Scientist: The target is the molybdopterin synthase sulfur carrier subunit from Planctomycetota: MKLTLEWMSQLRVAAGTALQVLDCPDGVHLTEALEQAIAELPDDRSEALRPLVLVDGRRVSALLVALDGVQVLTDGNPELRPGSTLVLSSPIAGG

The starting antibody Fv, numbered sequentially along its heavy (H:) and light (L:) chains, is: VH: EVQLQQSGPELVKPGASVKISCKASGYVSIFDHFNWMKQSPEKSLEWIGEIMLFFGTTTDNQKFKAKATLTVDKSSSTAYMQLKSLTSEDSAVYYCARDLADYWGQGTSVTVSS VL: DIVLTQSPASLAVSLGQRATISCRASESVRQNLLNFLQWYQQKPGQPPKVLIYAADNLESGVPARFSGSGSGTDFSLNIHPVEEDDIAMYFCQQHVAPPSTFGGGTKLEIK

The two are predicted to dock like this:
């Protein structure tokens, strides 16, 4: 199934791209999709981005996640639907 | 894709307040930040602060905390900056910019004169 | 606050030659293996335009004659070959820590 990820703010800088289209297994959960997204980036980008997104297989508590443009995910690891869009940001200082 | 349209020039007297708007059109994301910058004549750019469009949360430069108040209207994708107790030192061009300042508005000239 | 010092304050370069602008940060702007430093061009009467992000990544639509280099505290913007369209002010900006700060600017002229 296809997912679209939007990396914002310092996550965009770390990822080296604002948008990433991901082809995931059906029934993928949020953290597995994030792990696959990070792993598909070039090694230097993956290394920079990972600590801003995942620690020990769990999303970083400061990570901002919104599903389908409107649904802010405060906690949890939901199963994602085909064609879902994720917007990801971090609280950042300045700019 | 994103275009930022700022309100027009302001000519005001000392002690007054002004409210500058910055409207985003095109694609706008739920976590978009609007940044505000001041550029006075013969000075470099100064960052005033930022505000998240959807949440209204701010990060302020302490230098401007007493001078500037940042607000948003998420239904119209518009950010506002109110400058209060204006003096001649506040005369400048004020810019809004998206996220890491990668898309800029046209600027709003504020002139404070007696 | 992280202070960014640009040098020179102005420079004049012949058409077709190389222009080099320096930006030095008072503290490292490198975090998680990335440098959170951007370069801008500003022509009179216009807002700044991003040229380079993350120290050395060319923004889409910016000519390849612009390039950035450096890491940590010392950064450079290079323009080669210099063209008439490059007459402008150039600024660096850090966005690793609040408040975000800008360099004092460098004026590029053609001699």
């Amino acid at each position: 199934m296809k997912l679209t990820l939007e990396w914002m703010s310092q996550l965009r800088v770390a990822a080296g791209t604002a948008l990433q289209v991901l082809d995931c297994p059906d029934g993928v959960h949020l953290t597995e999709a994030l792990e696959q997204a990070i792993a598909e980036l070039p090694d230097d980008r993956s290394e920079a981005l990972r600590p801003l997104v995942l620690v020990d297989g769990r999303r970083v508590s400061a990570l901002l996640v919104a599903l389908d443009g409107v649904q802010v995910l405060t906690d949890g690891n939901p199963e994602l639907r085909p064609g879902s869009t994720l917007v990801l940001s971090s609280p950042i200082a300045g700019g | 894709e994103v275009q930022l349209q700022q309100s027009g020039p302001e000519l005001v007297k000392p002690g007054a307040s002004v409210k500058i708007s910055c409207k985003a059109s095109g694609y706008v994301s739920i976590f978009d930040h609007f940044n505000w910058m001041k550029q006075s004549p013969e000075k470099s750019l100064e960052w005033i602060g930022e505000i998240m469009l959807f949440f209204g949360t701010t990060t302020d430069n302490q230098k401007f905390k007493a001078k500037a108040t940042l607000t948003v209207d998420k239904s119209s994708s518009t950010a506002y900056m109110q400058l209060k107790s204006l003096t001649s030192e506040d005369s400048a061009v004020y810019y809004c910019a998206r996220d890491l300042a990668d898309y800029w508005g046209q600027g709003t000239s504020v002139t404070v004169s007696s | 606050d992280i202070v960014l010092t640009q040098s020179p304050a102005s420079l004049a370069v012949s058409l077709g030659q190389r222009a080099t602008i320096s930006c030095r940060a008072s503290e490292s702007v490198r975090q998680n293996l990335l440098n959170f430093l951007q370069w801008y061009q500003q022509k009179p009467g216009q807002p700044p335009k991003v040229l380079i992000y993350a120290a050395d990544n060319l923004e889409s639509g910016v000519p390849a004659r612009f390039s950035g280099s450096g890491s940590g505290t010392d950064f450079s913007l290079n323009i080669h070959p210099v063209e008439e369209d490059d007459i402008a002010m150039y600024f660096c900006q850090q966005h690793v820590a609040p408040p975000s700060t800008f360099g004092g600017g460098t004026k590029l002229e053609i001699k």

Colleague: Every structure and outcome here is a computed prediction, with nothing measured in a lab.

Scientist: The first trial is H:F31Y. In CDR-H1, H:Phe31 rests against the target's Leu64, Val65, Ala66, Val87 and Ser89. Will the swap let the binder engage more strongly?

Colleague: No, about as strongly in the prediction, so the parent sequence, our best so far, stays. The pose shifts: H:Tyr31 meets target Met8, Ala66 and Val87, while H:His33 gains a hydrogen bond to Ser89 and H:Tyr27 loses one to Glu6. Gains and losses seem to cancel.

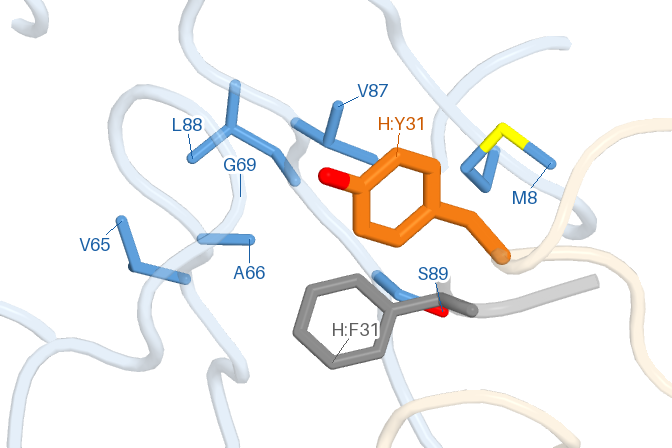
H:F31Y, with the old side chain gray, the new one orange, and target residues including Met8, Ala66 and Val87 blue. Dashes in these pictures mark polar contacts in a single prediction; some don't hold up in repeat predictions, and the text doesn't count them.

Scientist: Next come H:L100I, H:A101L and L:P98T, in the CDR3 loops. H:Leu100 contacts target Ser9 and Gly95, H:Ala101 has no steady partner, and L:Pro98 lies against Ala93. Which binds more tightly, variant or parent sequence?

Colleague: The variant is predicted to, and all three swaps carry forward. H:Ile100 keeps Ser9, H:Leu101 still lacks a partner, and L:Thr98 grazes Ile92 and Ala93. These contacts don't explain the gain.

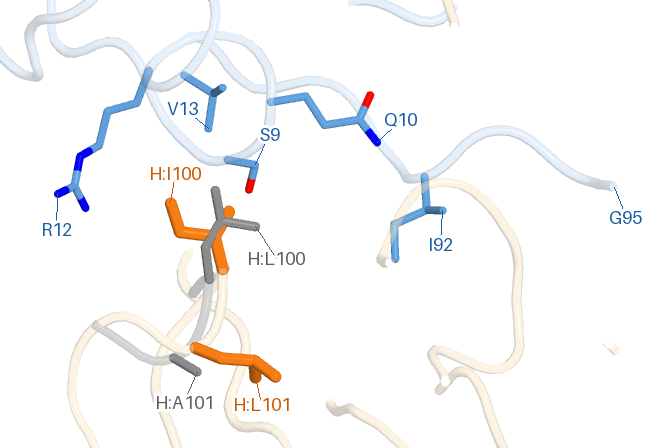
H:L100I and H:A101L, with target Ser9, Arg12, Val13 and Gly95.

Scientist: Would H:Y27F, H:I30S and H:E50M mature affinity? H:Tyr27 hydrogen-bonds to target Glu6, H:Ile30 sits on Ala66, Val70 and Val87, and H:Glu50 in CDR-H2 brushes Ile92.

Colleague: No, predicted affinity erodes sharply, and the swaps are dropped. The pose is too uncertain to read contacts from. Losing a hydrogen-bonding hydroxyl and putting a small polar serine on hydrophobic strands could both contribute.

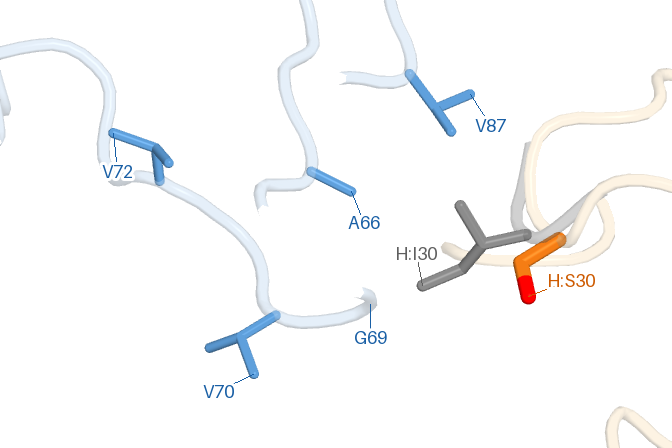
H:I30S, with target Ala66, Val70 and Val87.

Scientist: The framework residue L:Tyr53 leans on target Val13. If the binder carried L:Y53V, would binding get stronger?

Colleague: No, modelled binding stays about the same, and tyrosine remains. Valine still reaches Val13, so the aromatic ring appears dispensable.

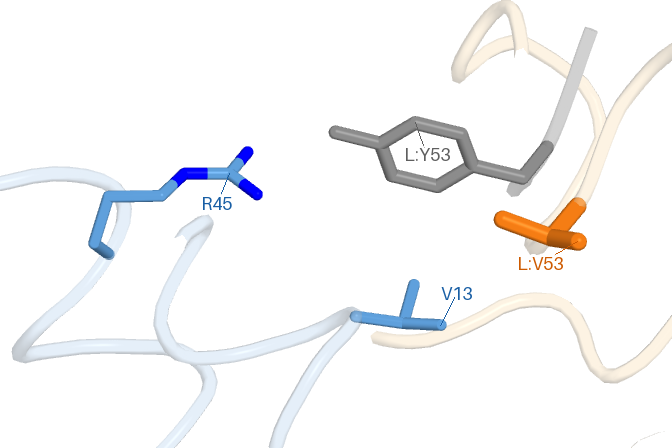
L:Y53V, with target Val13 and Arg45.

Scientist: Is H:I30Y with L:F36M likely to be harmful? H:Ile30 covers target Ala66, Val70 and Val87, and L:Phe36 in CDR-L1 contacts Gln10.

Colleague: Yes, it is predicted to be very harmful, so neither is kept. L:Met36 retains Gln10, but H:Tyr30 trades the hydrophobic patch for Gly69. Tyrosine may fit that patch poorly, though either swap could be responsible.

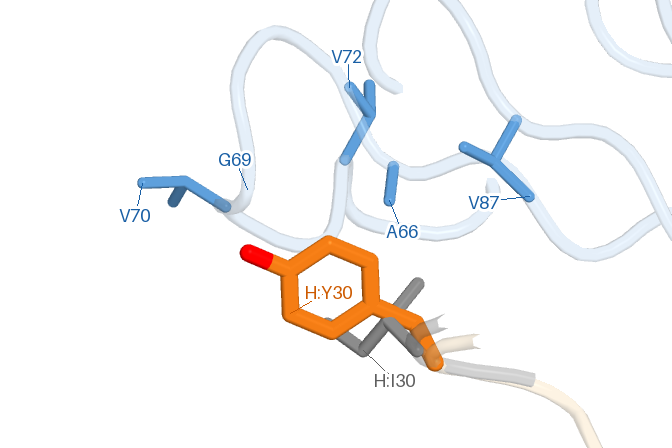
H:I30Y, with target Ala66, Gly69, Val70 and Val87.

Scientist: H:I100L restores leucine where H:Ile100 touches target Ser9. Is binding enhanced?

Colleague: No, computed binding is essentially unaltered, and isoleucine stays. Leucine makes the same contact. That suggests the second trial's gain owes more to H:A101L, L:P98T or both.

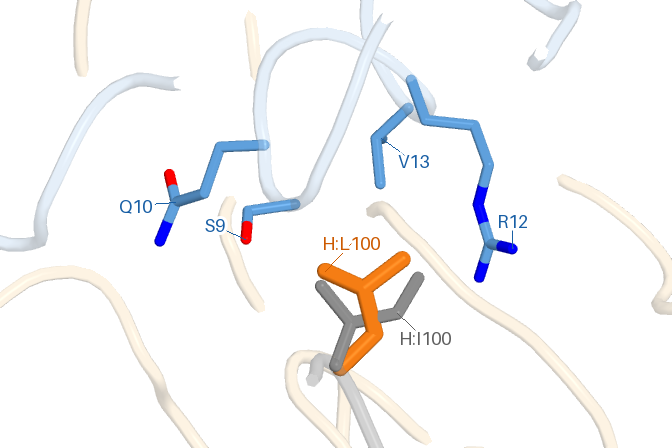
H:I100L, with target Ser9, Gln10, Arg12 and Val13.

Scientist: H:Asp99 in CDR-H3 hydrogen-bonds to the backbone and side chain of target Ser9, and L:Asn32 in CDR-L1 touches Leu52. Will H:D99I with L:N32H make the binder engage more strongly?

Colleague: No, less strongly by prediction, so the parent sequence stands. H:Ile99 still lies against Ser9, and L:His32 meets Pro51 instead of Leu52. Isoleucine's side chain cannot hydrogen-bond, a plausible cost, although this trial doesn't isolate it.

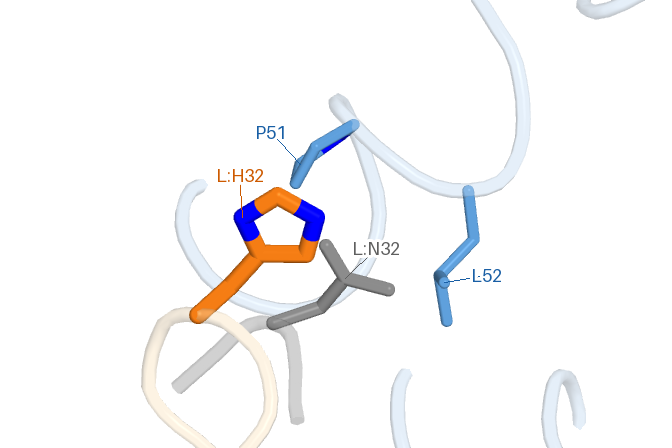
L:N32H, with target Pro51 and Leu52.

Scientist: Now take H:S29G, H:I100F and L:N57S. H:Ser29 hydrogen-bonds to target Glu6 and touches Met8, H:Ile100 contacts Ser9, and L:Asn57 in CDR-L2 hydrogen-bonds to Arg45. Does this variant or the parent sequence bind more tightly?

Colleague: The parent sequence, by a wide predicted margin, so it stays. H:Phe100 spreads across Ser9, Gln10 and Val13, but H:Gly29 has no lasting contact and L:Ser57 only skims Arg45. The lost hydrogen bonds may outweigh the added packing, or the ring may be too bulky.

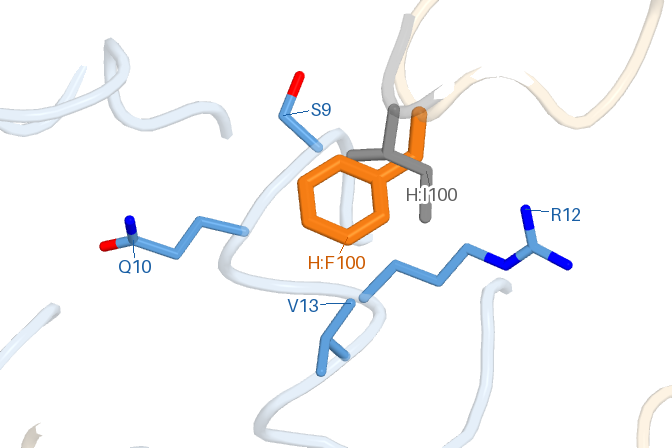
H:I100F, with target Ser9, Gln10, Arg12 and Val13.

Scientist: Would H:D99M, L:L33G and L:A97G count as affinity-maturing? H:Asp99 bonds to target Ser9, L:Leu33 lies along helical Glu47 and Ala48, and L:Ala97 just reaches Ala93.

Colleague: No, they erode computed affinity and are set aside. H:Met99 contacts Met8 and Ser9 without the hydrogen bonds, L:Gly33 loses the helix, and L:Gly97 grazes Gly94. Besides those losses, the glycines may loosen their loops.

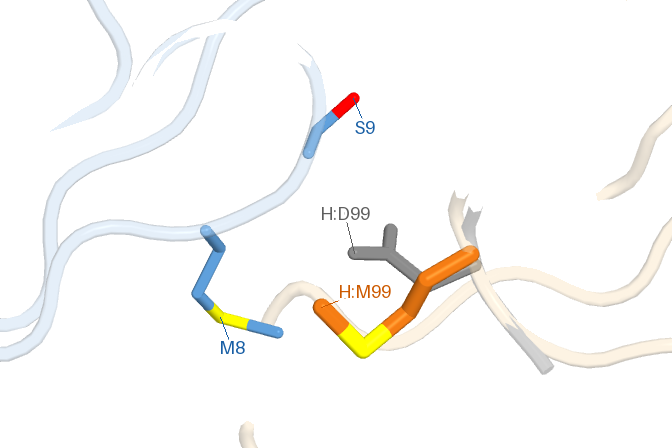
H:D99M, with target Met8 and Ser9.

Scientist: H:Ile30 and H:Phe31 together cover the target's strands around Ala66 and Val87. With H:I30T and H:F31Y, would binding get stronger?

Colleague: No, it is expected to weaken, and neither is kept. H:Thr30 makes no steady contact, and H:Tyr31 holds only Val87. Since H:F31Y alone is neutral in the starting design, suspicion falls on the smaller, more polar threonine, or on the combination.

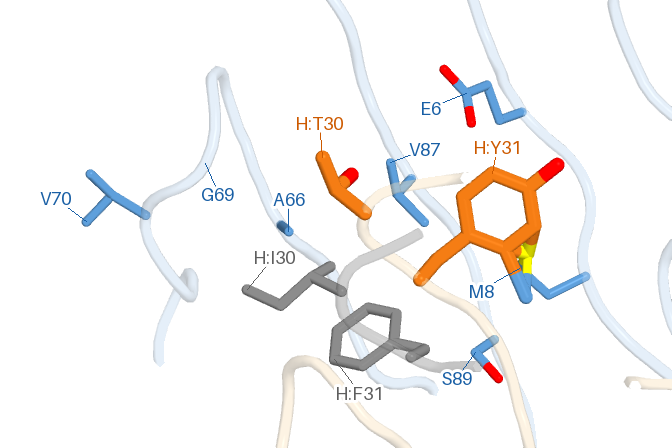
H:F31Y and H:I30T, with target Ala66, Val70, Val87 and Ser89.

Scientist: Is L:L33W likely to hurt, given that L:Leu33 rests on target Glu47 and Ala48?

Colleague: No, it is predicted to be neutral, and leucine stays. Tryptophan only brushes Glu47, Ala48 and Pro51, while neighbouring L:Leu34 loses Ala48. The larger ring apparently finds no pocket to fill.

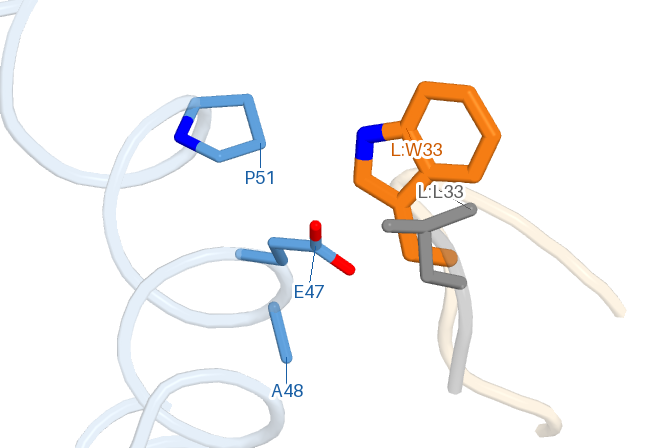
L:L33W, with target Glu47, Ala48 and Pro51.

Scientist: L:N57R replaces the asparagine that hydrogen-bonds to target Arg45. Does it enhance binding?

Colleague: Yes, predicted binding is enhanced, and the swap joins the parent sequence. L:Arg57 hydrogen-bonds to the backbone of target Val13 and lies against Arg45. Its longer reach seems to be worth the cost of bringing two positive charges close together.

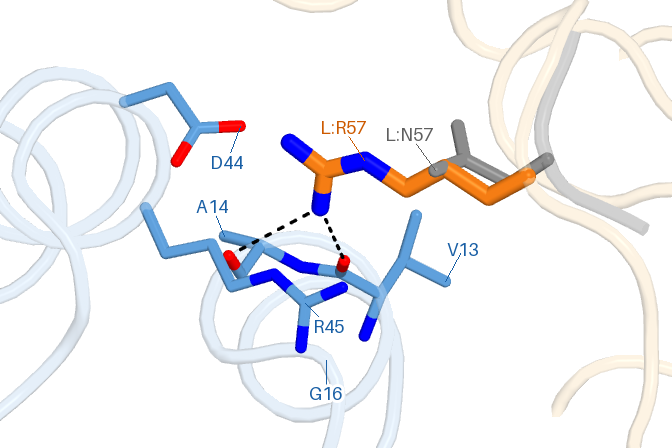
L:N57R, with target Val13, Asp44 and Arg45.

Scientist: Will H:H33K, L:H95Y and L:A97F strengthen engagement? H:His33 grazes target Ser9. In CDR-L3, L:His95 touches Ile92 and bonds to Gln10 through its own backbone, while L:Ala97 skims Ile92, Ala93 and Gly95.

Colleague: No, modelled engagement is about as strong, so none is adopted. L:Tyr95 keeps the backbone bond, which needs no particular side chain, and exchanges Ile92 for Val13. H:Lys33 and L:Phe97 make only glancing contacts. A new salt bridge from L:Arg57 to target Asp44 brings no evident net benefit.

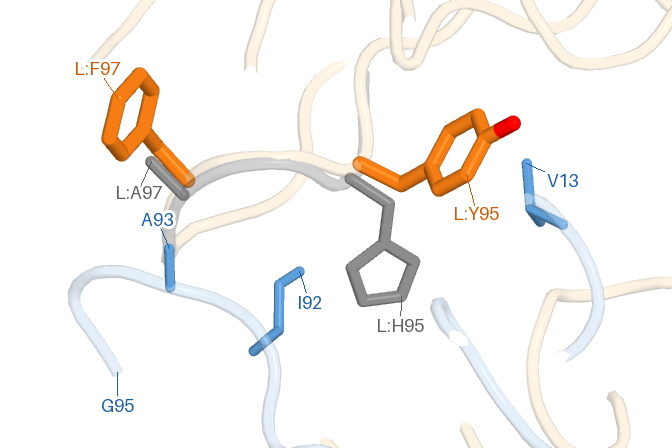
L:H95Y and L:A97F, with target Val13, Ile92, Ala93 and Gly95.

Scientist: Consider H:D99E, L:L33F and L:Y53W. At this point H:Asp99 bonds to target Ser9, L:Leu33 contacts Glu47, and L:Tyr53 lightly touches Arg12. Which binds more tightly, this or the parent sequence?

Colleague: Neither; the predictions look equivalent, and the parent sequence stays. H:Glu99 keeps the bond to Ser9's backbone and touches Met8, L:Phe33 keeps Glu47, and L:Trp53 has no stable partner. Glutamate may preserve a polar role that isoleucine and methionine cannot fill.

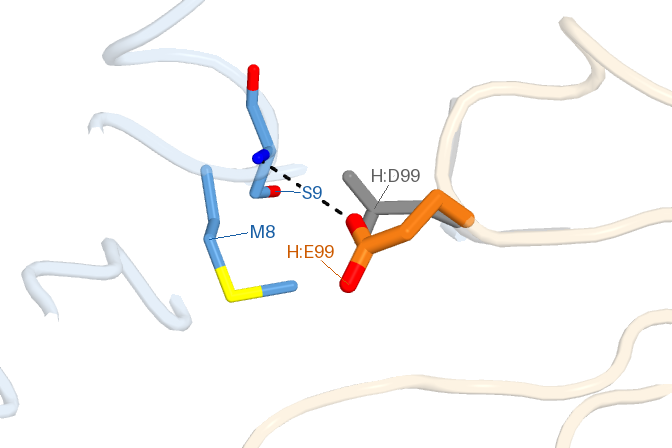
H:D99E, with target Met8 and Ser9.

Scientist: H:Ile100 now contacts target Ser9, Arg12 and Val13, and L:Ala97 skims the target's C-terminal tail. Would H:I100V with L:A97K mature affinity?

Colleague: No, computed affinity stays flat, and neither carries forward. H:Val100 retains Ser9 and Val13, while L:Lys97 merely brushes Ile92 and Ala93. Valine, like leucine, seems an adequate aliphatic substitute.

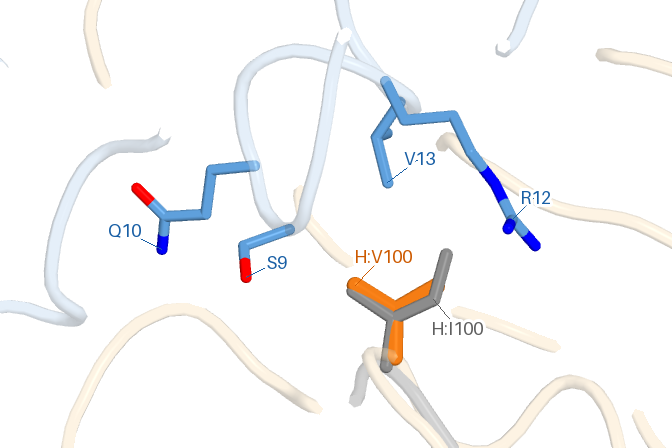
H:I100V, with target Ser9, Arg12 and Val13.

Scientist: If the binder carried H:I30W and L:F36V, would it bind more strongly? H:Ile30 sits on target Ala66, Val70 and Val87, and L:Phe36 on Gln10 and Val13.

Colleague: No, predicted binding weakens greatly, and both are dropped. H:Trp30 keeps Ala66 and Val87 but trades Val70 for Gly69, and L:Val36 loses Val13. Elsewhere, L:Thr98 loses a backbone hydrogen bond with Ala93. Too much bulk at one site, too little at the other, or both may unsettle the fit.

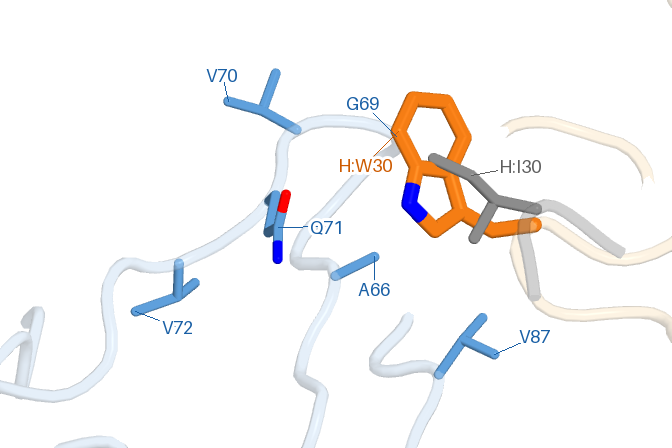
H:I30W, with target Ala66, Gly69, Val70 and Val87.

Scientist: Is H:E50M with L:S100L likely to be harmful? H:Glu50 brushes target Ile92, and L:Ser100 in CDR-L3 has no steady contact.

Colleague: No, it is predicted to be beneficial, and both enter the parent sequence. L:Leu100 settles against Ile92, as does L:Thr98, while H:Met50 has no lasting target contact. L:His95 gains a hydrogen bond to Gln10, and H:Asp99 loses one to Ser9. Adding leucine and removing a charge may give Ile92 more suitable, nonpolar surroundings, but the credit can't be divided.

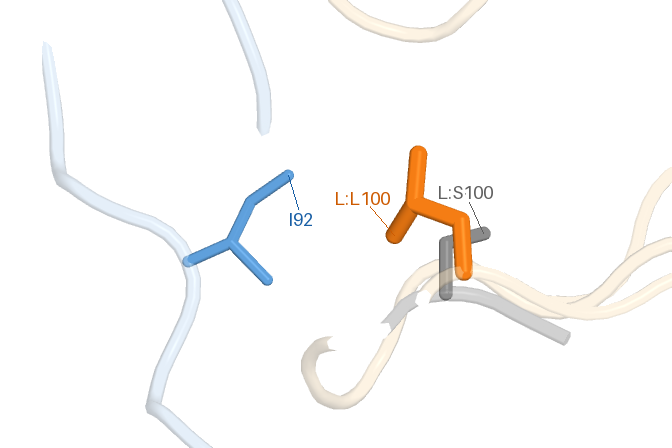
L:S100L, with target Ile92.

Scientist: Is binding enhanced by H:S29R with L:A97M? H:Ser29 now touches only target Met8, and L:Ala97 grazes Ile92, Ala93 and Gly95.

Colleague: Yes, modelled binding is enhanced, and both are kept. H:Arg29 lies along Glu6 and Met8 and forms a salt bridge with Glu6, while L:Met97 rests on Gly95. L:Glu59 also gains a salt bridge to target Arg12. Charge pairing and closer packing at the tail could each help.

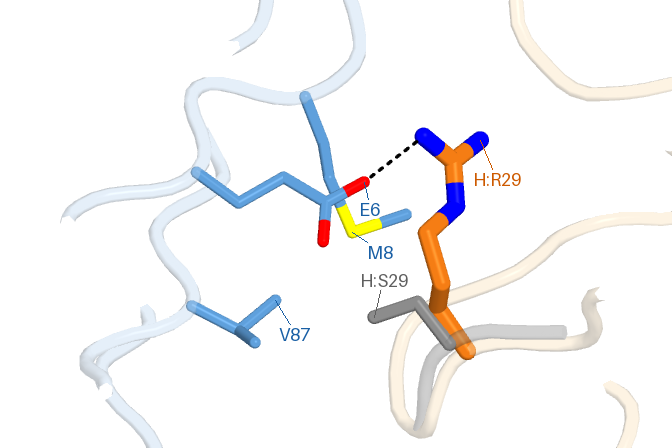
H:S29R, with target Glu6, Met8 and Val87.

Scientist: Which design is best overall?

Colleague: That one, with a confidently modelled interface and far better predicted binding than the start. It carries H:S29R, H:E50M, H:L100I, H:A101L, L:N57R, L:A97M, L:P98T and L:S100L, and reads: VH: EVQLQQSGPELVKPGASVKISCKASGYVRIFDHFNWMKQSPEKSLEWIGMIMLFFGTTTDNQKFKAKATLTVDKSSSTAYMQLKSLTSEDSAVYYCARDILDYWGQGTSVTVSS VL: DIVLTQSPASLAVSLGQRATISCRASESVRQNLLNFLQWYQQKPGQPPKVLIYAADRLESGVPARFSGSGSGTDFSLNIHPVEEDDIAMYFCQQHVMTPLTFGGGTKLEIK

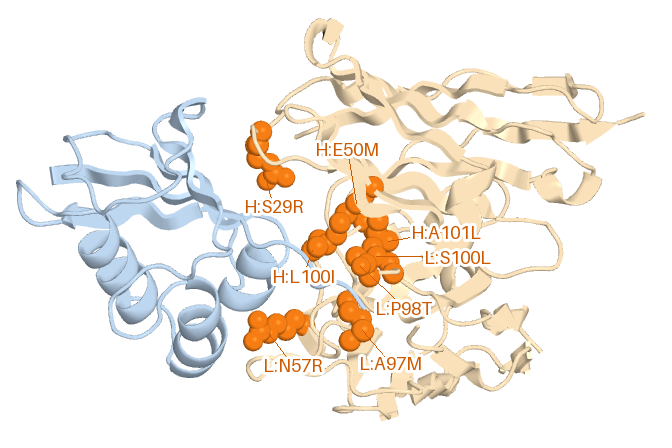
The whole final complex, with the target pale blue, the binder pale orange, and side chains that differ from the start as orange spheres.

Scientist: So what does this target want from a binder?

Colleague: On the target's strands, the predictions favor hydrophobic H:Ile30 and H:Phe31, with H:Tyr27 and positively charged H:Arg29 pairing with Glu6. Around target Ser9 to Val13, they favor an acidic residue at H:99, a branched aliphatic one at H:100, packing from L:Leu34 and L:Phe36, and a long hydrogen-bond donor, L:Arg57. Acidic H:Asp102 and L:Glu59 complement Arg12. At the target's tail, they favor largely nonpolar contact from L:Met97, L:Thr98 and L:Leu100.

They argue against small polar or large aromatic residues at H:30, hydrophobic ones at H:99, shrinking L:Phe36, and cutting contact residues down to glycine, though each warning comes from combined swaps. Extra bulk at L:33 or L:53 brings no predicted gain.